# Nanobody mutations against a cyclin N-terminal domain protein

The target is the Cyclin N-terminal domain-containing protein of Basidiobolus meristosporus CBS 931.73.

Target sequence: MRLWYGVEHQRGHMLEVFCDRVLAWCETSPSIIYLAFKYLQRLKQYCPSLSGSAGSEIRILSIALLIAHKYLEDRPFNSRTWSVITGLPAKEIEVMEREFLACIRYQVHVSSGEYHKWKQLIDFHNDQYLQMIPWQYNS

Starting nanobody (numbered sequentially, not by an antibody scheme): EVQLVESGGGQVETGGSLRLSCQASGSISSIKANAWFRQRPGKEREFVATISSDGSFQTYGSSVKGRFTISRDNAKSTVYLQMNSLKPEDTAVYYCYALTRRGESWGQGTQVTVSS

Backbone model:
Amino acid sequence: MRLWYGVEHQRGHMLEVFCDRVLAWCETSPSIIYLAFKYLQRLKQYCPSLSGSAGSEIRILSIALLIAHKYLEDRPFNSRTWSVITGLPAKEIEVMEREFLACIRYQVHVSSGEYHKWKQLIDFHNDQYLQMIPWQYNS
Amino acid sequence: EVQLVESGGGQVETGGSLRLSCQASGSISSIKANAWFRQRPGKEREFVATISSDGSFQTYGSSVKGRFTISRDNAKSTVYLQMNSLKPEDTAVYYCYALTRRGESWGQGTQVTVSS
Repeated sequence: MRLWYGVEHQRGHMLEVFCDRVLAWCETSPSIIYLAFKYLQRLKQYCPSLSGSAGSEIRILSIALLIAHKYLEDRPFNSRTWSVITGLPAKEIEVMEREFLACIRYQVHVSSGEYHKWKQLIDFHNDQYLQMIPWQYNS
Repeated sequence: EVQLVESGGGQVETGGSLRLSCQASGSISSIKANAWFRQRPGKEREFVATISSDGSFQTYGSSVKGRFTISRDNAKSTVYLQMNSLKPEDTAVYYCYALTRRGESWGQGTQVTVSS
């Protein structure tokens, strides 16, 4: 899924590889990626001062993917499985999930119409969507 | 179905080294990733290291990064954990783990004891 990665070869490639790994290991549709990026948009909307160090985008994206997986799947992965995927301790994942959900005011529902408009936007602006991530790279 | 058997545990002095092995059998083509977890006395089971089935991705828990190395030998269906610069806080039962499309599989565990 190249739609989320900008022209920054090193960082865009790392994010693309990570997303491809999650899709392969979860054996789920690309919808998880679109939904995760919708949650990142809501995070930026509700917590616009949020910023992170280099490398933190994988951590925050991991939590967005976890929440999207829980929303989409009948049998979501547990915290230990997400530890295997991310390398983060399960307790840290649980804390980050609570903080993320609180920041988006627990607004995890995305209607079919809202989802398809969002997907169209992402598909149209493929090369620019790393810049839509709510945290900024320090460049 | 995947079966996992750990070996290589034992007692070692502080600063020493130990190599754990995990032999996989059964439906091994279904494995997406292997990992090691450990359970220290009085603590919950914690993540140690991950390696993808093709070896292209590896990551480590912060407490072991730089000291432990996960690797695999696909011809032998074996995953290794090389543990260097061991400390008493590394004393734990170490569990081999596999992520498959049907969920997680665990080994029975192998004891590592690091004496001061």

All structures and binding effects here are computed predictions rather than laboratory measurements.

## The CDRs facing the target's Val84 and Trp25

Does the Y97H variant gain or lose affinity relative to the template, the best design so far?

Prediction: It loses a great deal. The binder's Tyr97, in CDR3, lies against Val84 on a target helix. With histidine, the model finds no dependable binding arrangement, so the cause is unclear. The starting design remains the template.

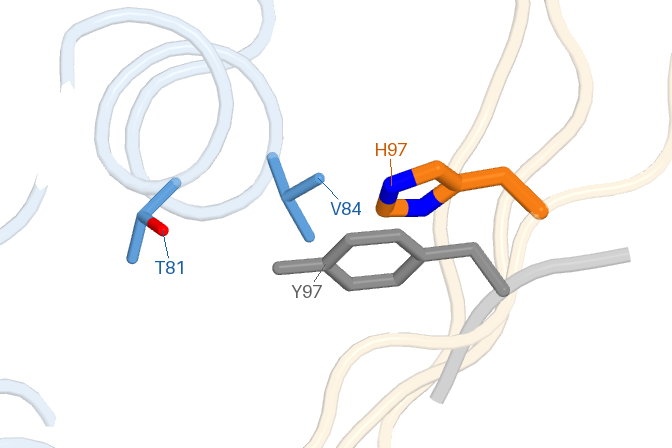
Y97H near the target's Thr81 and Val84, with the old side chain gray, the new one orange and target residues blue. Each close-up shows one of several predicted models, with close polar atoms joined by dashes; only those that persist from model to model count as bonds in the text.

Should K32D go into affinity maturation?

Prediction: No; it seems to undermine binding severely. The binder's Lys32, in CDR1, rests on the target's Trp25 and forms a salt bridge with Glu27. The variant has no reliable placement, plausibly because short, negative aspartate gives up the packing and repels Glu27.

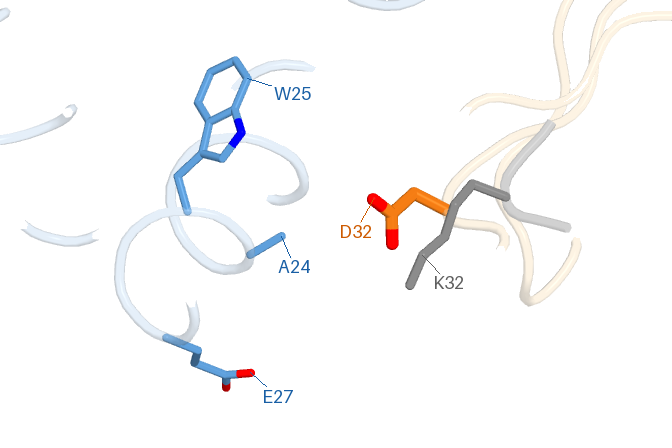
K32D beside the target's Ala24, Trp25 and Glu27.

Is the A33Y variant a better binder than the template?

Prediction: No, it is far poorer. Ala33, in CDR1, touches only the target's Trp25, while tyrosine also reaches Arg21, Val84 and Ile85. However, the binder's Glu44 loses its salt bridge to the target's Lys91, and the binder's Phe47 leaves Val84. The ring probably shifts the whole nanobody, showing that extra local contacts can accompany a poorer fit.

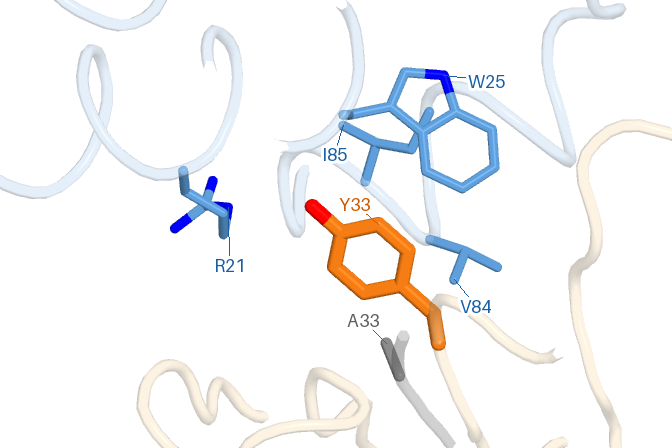
A33Y among the target's Arg21, Trp25, Val84 and Ile85.

Is there reason to worry about L99R?

Prediction: Yes, binding should worsen sharply. Leu99, in CDR3, sits against the target's Trp25 and Thr81, and with arginine no convincing complex emerges. A long, charged side chain likely fits badly in this largely nonpolar spot.

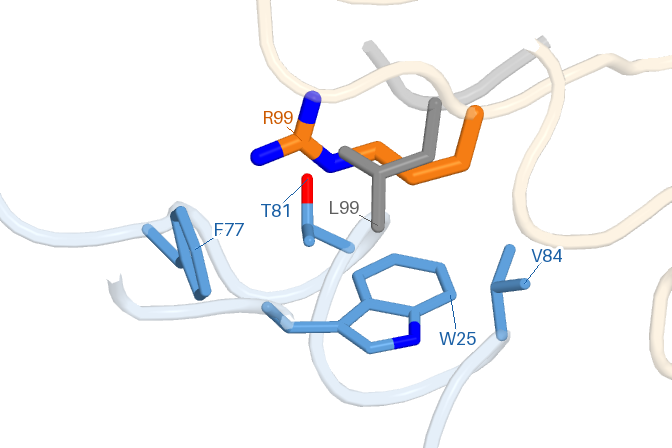
L99R with the target's Trp25, Phe77, Thr81 and Val84.

What does A33P do to binding?

Prediction: It weakens binding greatly. Ala33's contact with the target's Trp25 gives way to an uncertain docking. Proline is small, but it restricts the backbone and removes an amide hydrogen. Together with A33Y, this suggests little tolerance for either bulk or backbone change.

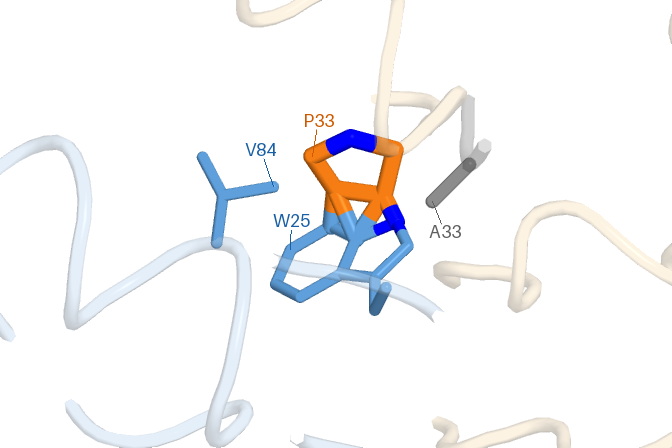
A33P near the target's Trp25 and Val84.

Does L99P gain or lose affinity relative to the template?

Prediction: It loses heavily. The model cannot place this variant with any certainty. Proline lacks leucine's reach toward the target's Trp25 and Thr81, and it may also distort CDR3.

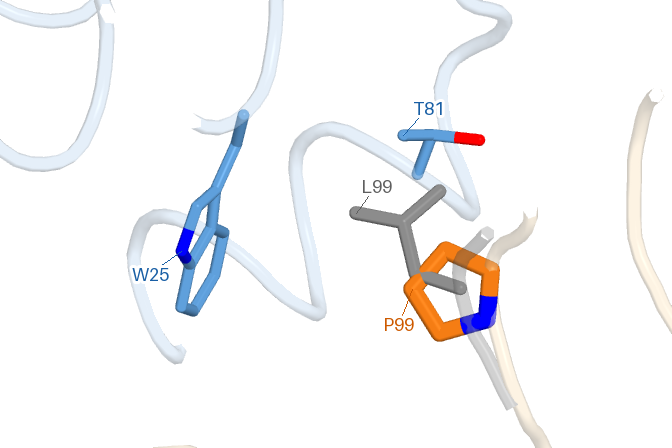
L99P laid onto the earlier design's pose, beside the target's Trp25 and Thr81.

Does Y97W belong in the maturation round?

Prediction: No; it appears very damaging. Tryptophan offers more surface than the tyrosine resting on the target's Val84, yet no trustworthy complex results. Since histidine also fares badly, an aromatic ring alone does not seem to satisfy this position.

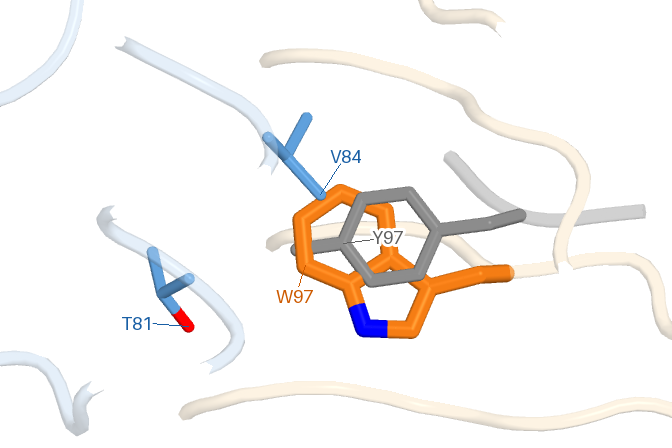
Y97W near the target's Thr81 and Val84.

## CDR2 and the other loops around the target's Trp25

Does F57N make a better binder than the template?

Prediction: No, a much poorer one. Phe57, in CDR2, lies against Arg21 and Trp25, a helical turn apart on the target. Asparagine leaves the binding arrangement unresolved, probably because a small amide cannot replace a ring's broad contact with those long, flat side chains.

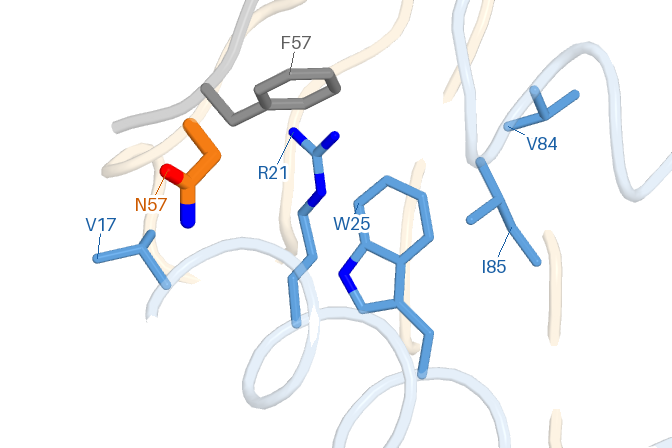
F57N with the target's Val17, Arg21, Trp25, Val84 and Ile85.

Should L99V be a concern?

Prediction: Yes, binding is expected to fall steeply. Valine is hydrophobic like leucine, but the variant finds no reliable fit. Being one carbon shorter and branched nearer the backbone, it may fill the space by the target's Trp25 and Thr81 poorly.

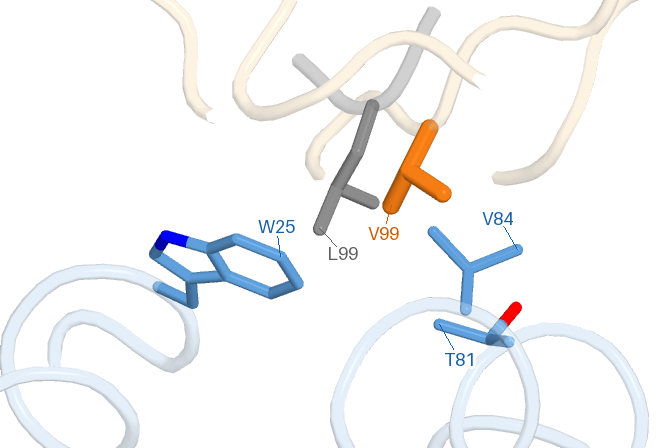
L99V beside the target's Trp25, Thr81 and Val84.

How does F57Y affect binding?

Prediction: It strengthens binding. Tyrosine keeps phenylalanine's packing against the target's Arg21 and Trp25. Its hydroxyl may suit the polar tip of arginine, though the unchanged contacts do not themselves explain the gain. The F57Y variant becomes the template.

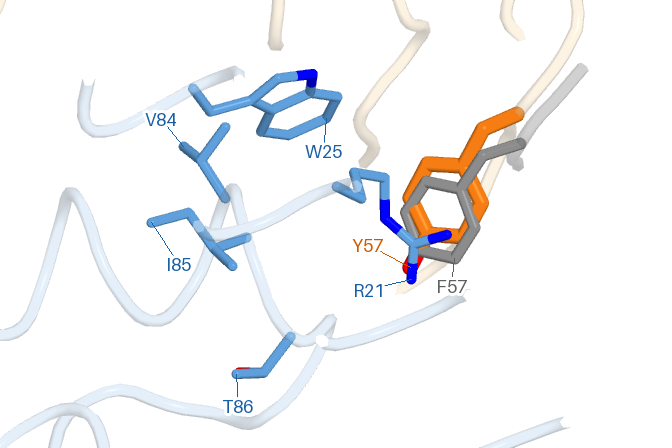
F57Y with the target's Arg21, Trp25, Val84, Ile85 and Thr86.

Does K32Y gain or lose affinity against this template?

Prediction: It loses a lot. Tyrosine could in principle pack on the target's Trp25, but it cannot reproduce Lys32's salt bridge with Glu27, and no credible complex appears. Both substitutions tried here remove the positive charge, which suggests that the charge matters.

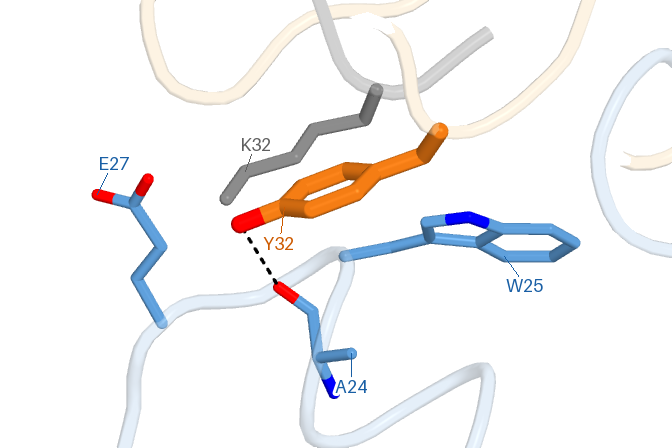
K32Y beside the target's Ala24, Trp25 and Glu27.

Should S52R be taken forward?

Prediction: No; it seems to impair binding badly. Ser52, in CDR2, only grazes the target's Trp25. With arginine the model settles on no clear arrangement, perhaps because so large a side chain has no room. A light contact need not mean spare space.

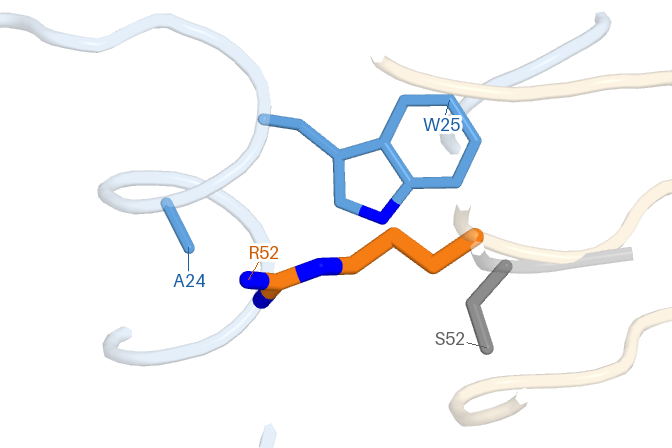
S52R near the target's Ala24 and Trp25.

Is the Y57T variant a better binder than the template?

Prediction: No, it is far weaker. Threonine keeps a hydroxyl but drops the ring that covers the target's Arg21 and Trp25, and its docking is uncertain. With asparagine also faring badly, the ring looks like the main requirement at position 57.

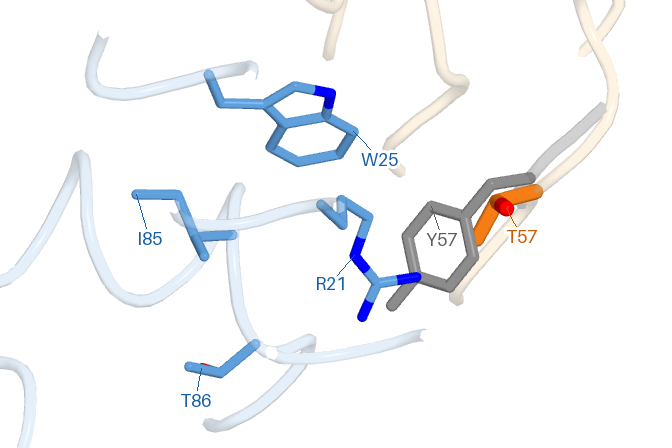
Y57T with the target's Arg21, Trp25, Ile85 and Thr86.

## CDR3 and CDR1, from the target's Arg80 to Glu27

Is there reason to worry about E104L?

Prediction: No, it should enhance binding. Glu104, in CDR3, makes a salt bridge with the target's Arg80 and a hydrogen bond to Asn78. Leucine trades these for packing against Arg80, Thr81 and Val84. Covering this helix face may be worth more than polar bonds that compete with water.

Nearby binder residues rearrange too. Tyr97 moves from the target's Val84 to Arg80, Leu99 leaves Thr81, and Trp106 leaves Arg80. The framework's Arg45 now packs against Arg80 despite their like charges. The template now carries F57Y/E104L.

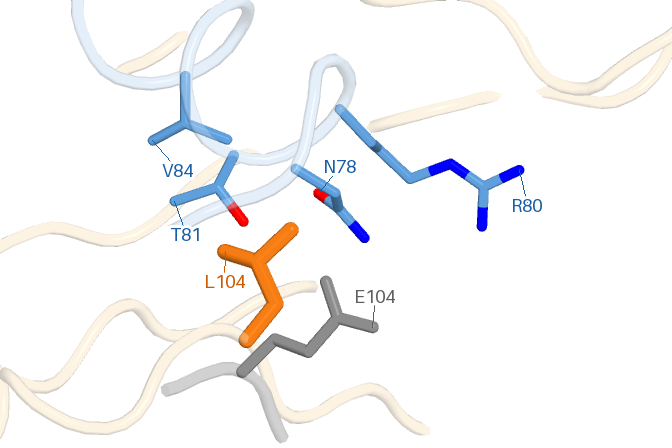
E104L among the target's Asn78, Arg80, Thr81 and Val84.

What does K32P do to binding?

Prediction: It weakens binding drastically. Proline has neither lysine's reach across the target's Trp25 nor its charge for Glu27, and it may bend CDR1. As with aspartate and tyrosine, no dependable complex forms in the model.

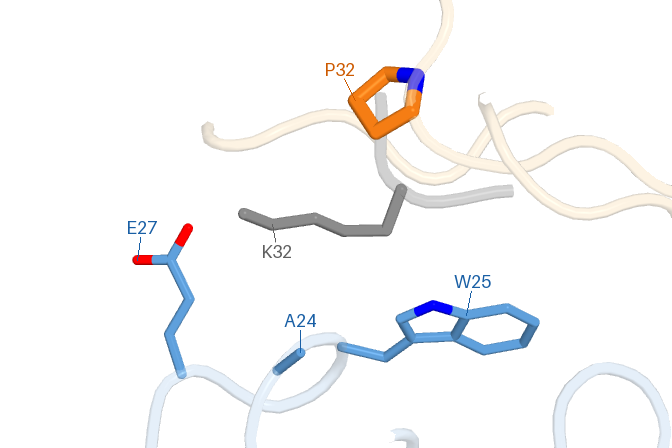
K32P laid onto the earlier design's pose, near the target's Ala24, Trp25 and Glu27.

Does R101L gain or lose affinity relative to the template?

Prediction: It loses affinity, though less than the other unfavorable variants. Arg101, in CDR3, forms a salt bridge with Glu27 on a target loop. Leucine touches Glu27 and Cys26 but cannot pair with the charge, and the binder's Leu99 loses contact with the target's Phe77. Unlike at position 104, the new packing apparently does not repay what is lost.

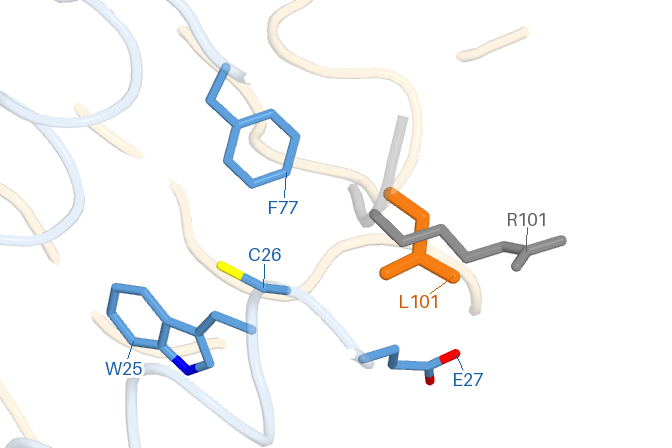
R101L with the target's Trp25, Cys26, Glu27 and Phe77.

Should L99I go into affinity maturation?

Prediction: No; it seems to cost much of the binding. In this template, Leu99 nestles among the target's Trp25, Phe77 and Val84. Isoleucine has the same size but different branching, and it yields no convincing fit. Alongside arginine, proline and valine, it points to a need for leucine's particular shape.

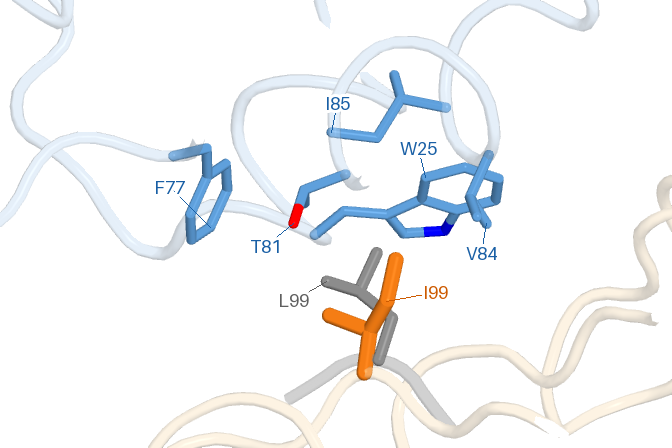
L99I among the target's Trp25, Phe77, Thr81, Val84 and Ile85.

Is the Y97N variant a better binder than the template?

Prediction: Yes, it is the better binder. Tyr97 by now packs against the target's Arg80 and hydrogen-bonds to it. Asparagine gives up both interactions and only brushes Val84, while the binder's Trp106 regains its contact with Arg80.

With Leu104 covering Val84, a smaller residue may relieve crowding. Histidine and tryptophan were tried only alongside Glu104, so the benefit could depend on E104L. Y97N joins the template.

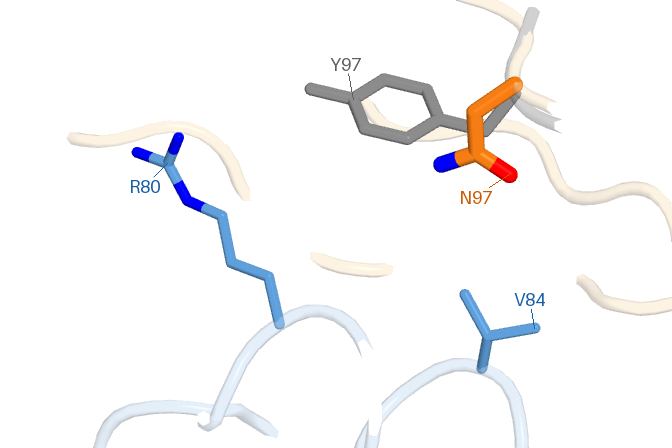
Y97N near the target's Arg80 and Val84.

## The whole interface

The best design overall is F57Y/Y97N/E104L. It is predicted to bind far better than the starting nanobody, with a confidently modelled interface.

Final sequence: EVQLVESGGGQVETGGSLRLSCQASGSISSIKANAWFRQRPGKEREFVATISSDGSYQTYGSSVKGRFTISRDNAKSTVYLQMNSLKPEDTAVYYCNALTRRGLSWGQGTQVTVSS

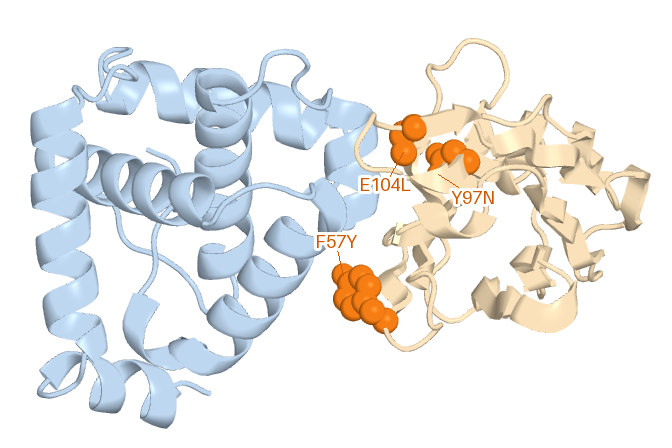
The final complex, with the target pale blue, the binder pale orange and the side chains that differ from the start as orange spheres.

The predictions favor a binder that closely covers the target's Trp25 and Val84. Leucine at binder position 99 spans both and also reaches Phe77. Position 57 calls for an aromatic ring against Arg21 and Trp25, preferably tyrosine, which also hydrogen-bonds to Arg21 in the final model. Small residues suit positions 33 and 52, beside Trp25.

At the target's Glu27, the predictions favor positive side chains. The binder's Lys32 holds a salt bridge there, and Arg101 stays in contact, although its own bridge is absent from the final model. Along the target's Arg80, Thr81 and Val84, they favor leucine over glutamate at position 104 and, with that leucine present, asparagine at 97. The binder's Ala35, Phe37, Phe47, Thr50 and Trp106 complete the cover of this region, with Thr50 hydrogen-bonding to Val84's backbone, but none of these is varied here.

The predictions argue against bulk at binder positions 33 and 52, proline at 32, 33 or 99, and histidine or tryptophan at 97. They also disfavor losing the ring at 57, removing the positive charge at 32 or 101, and even conservative replacements for Leu99.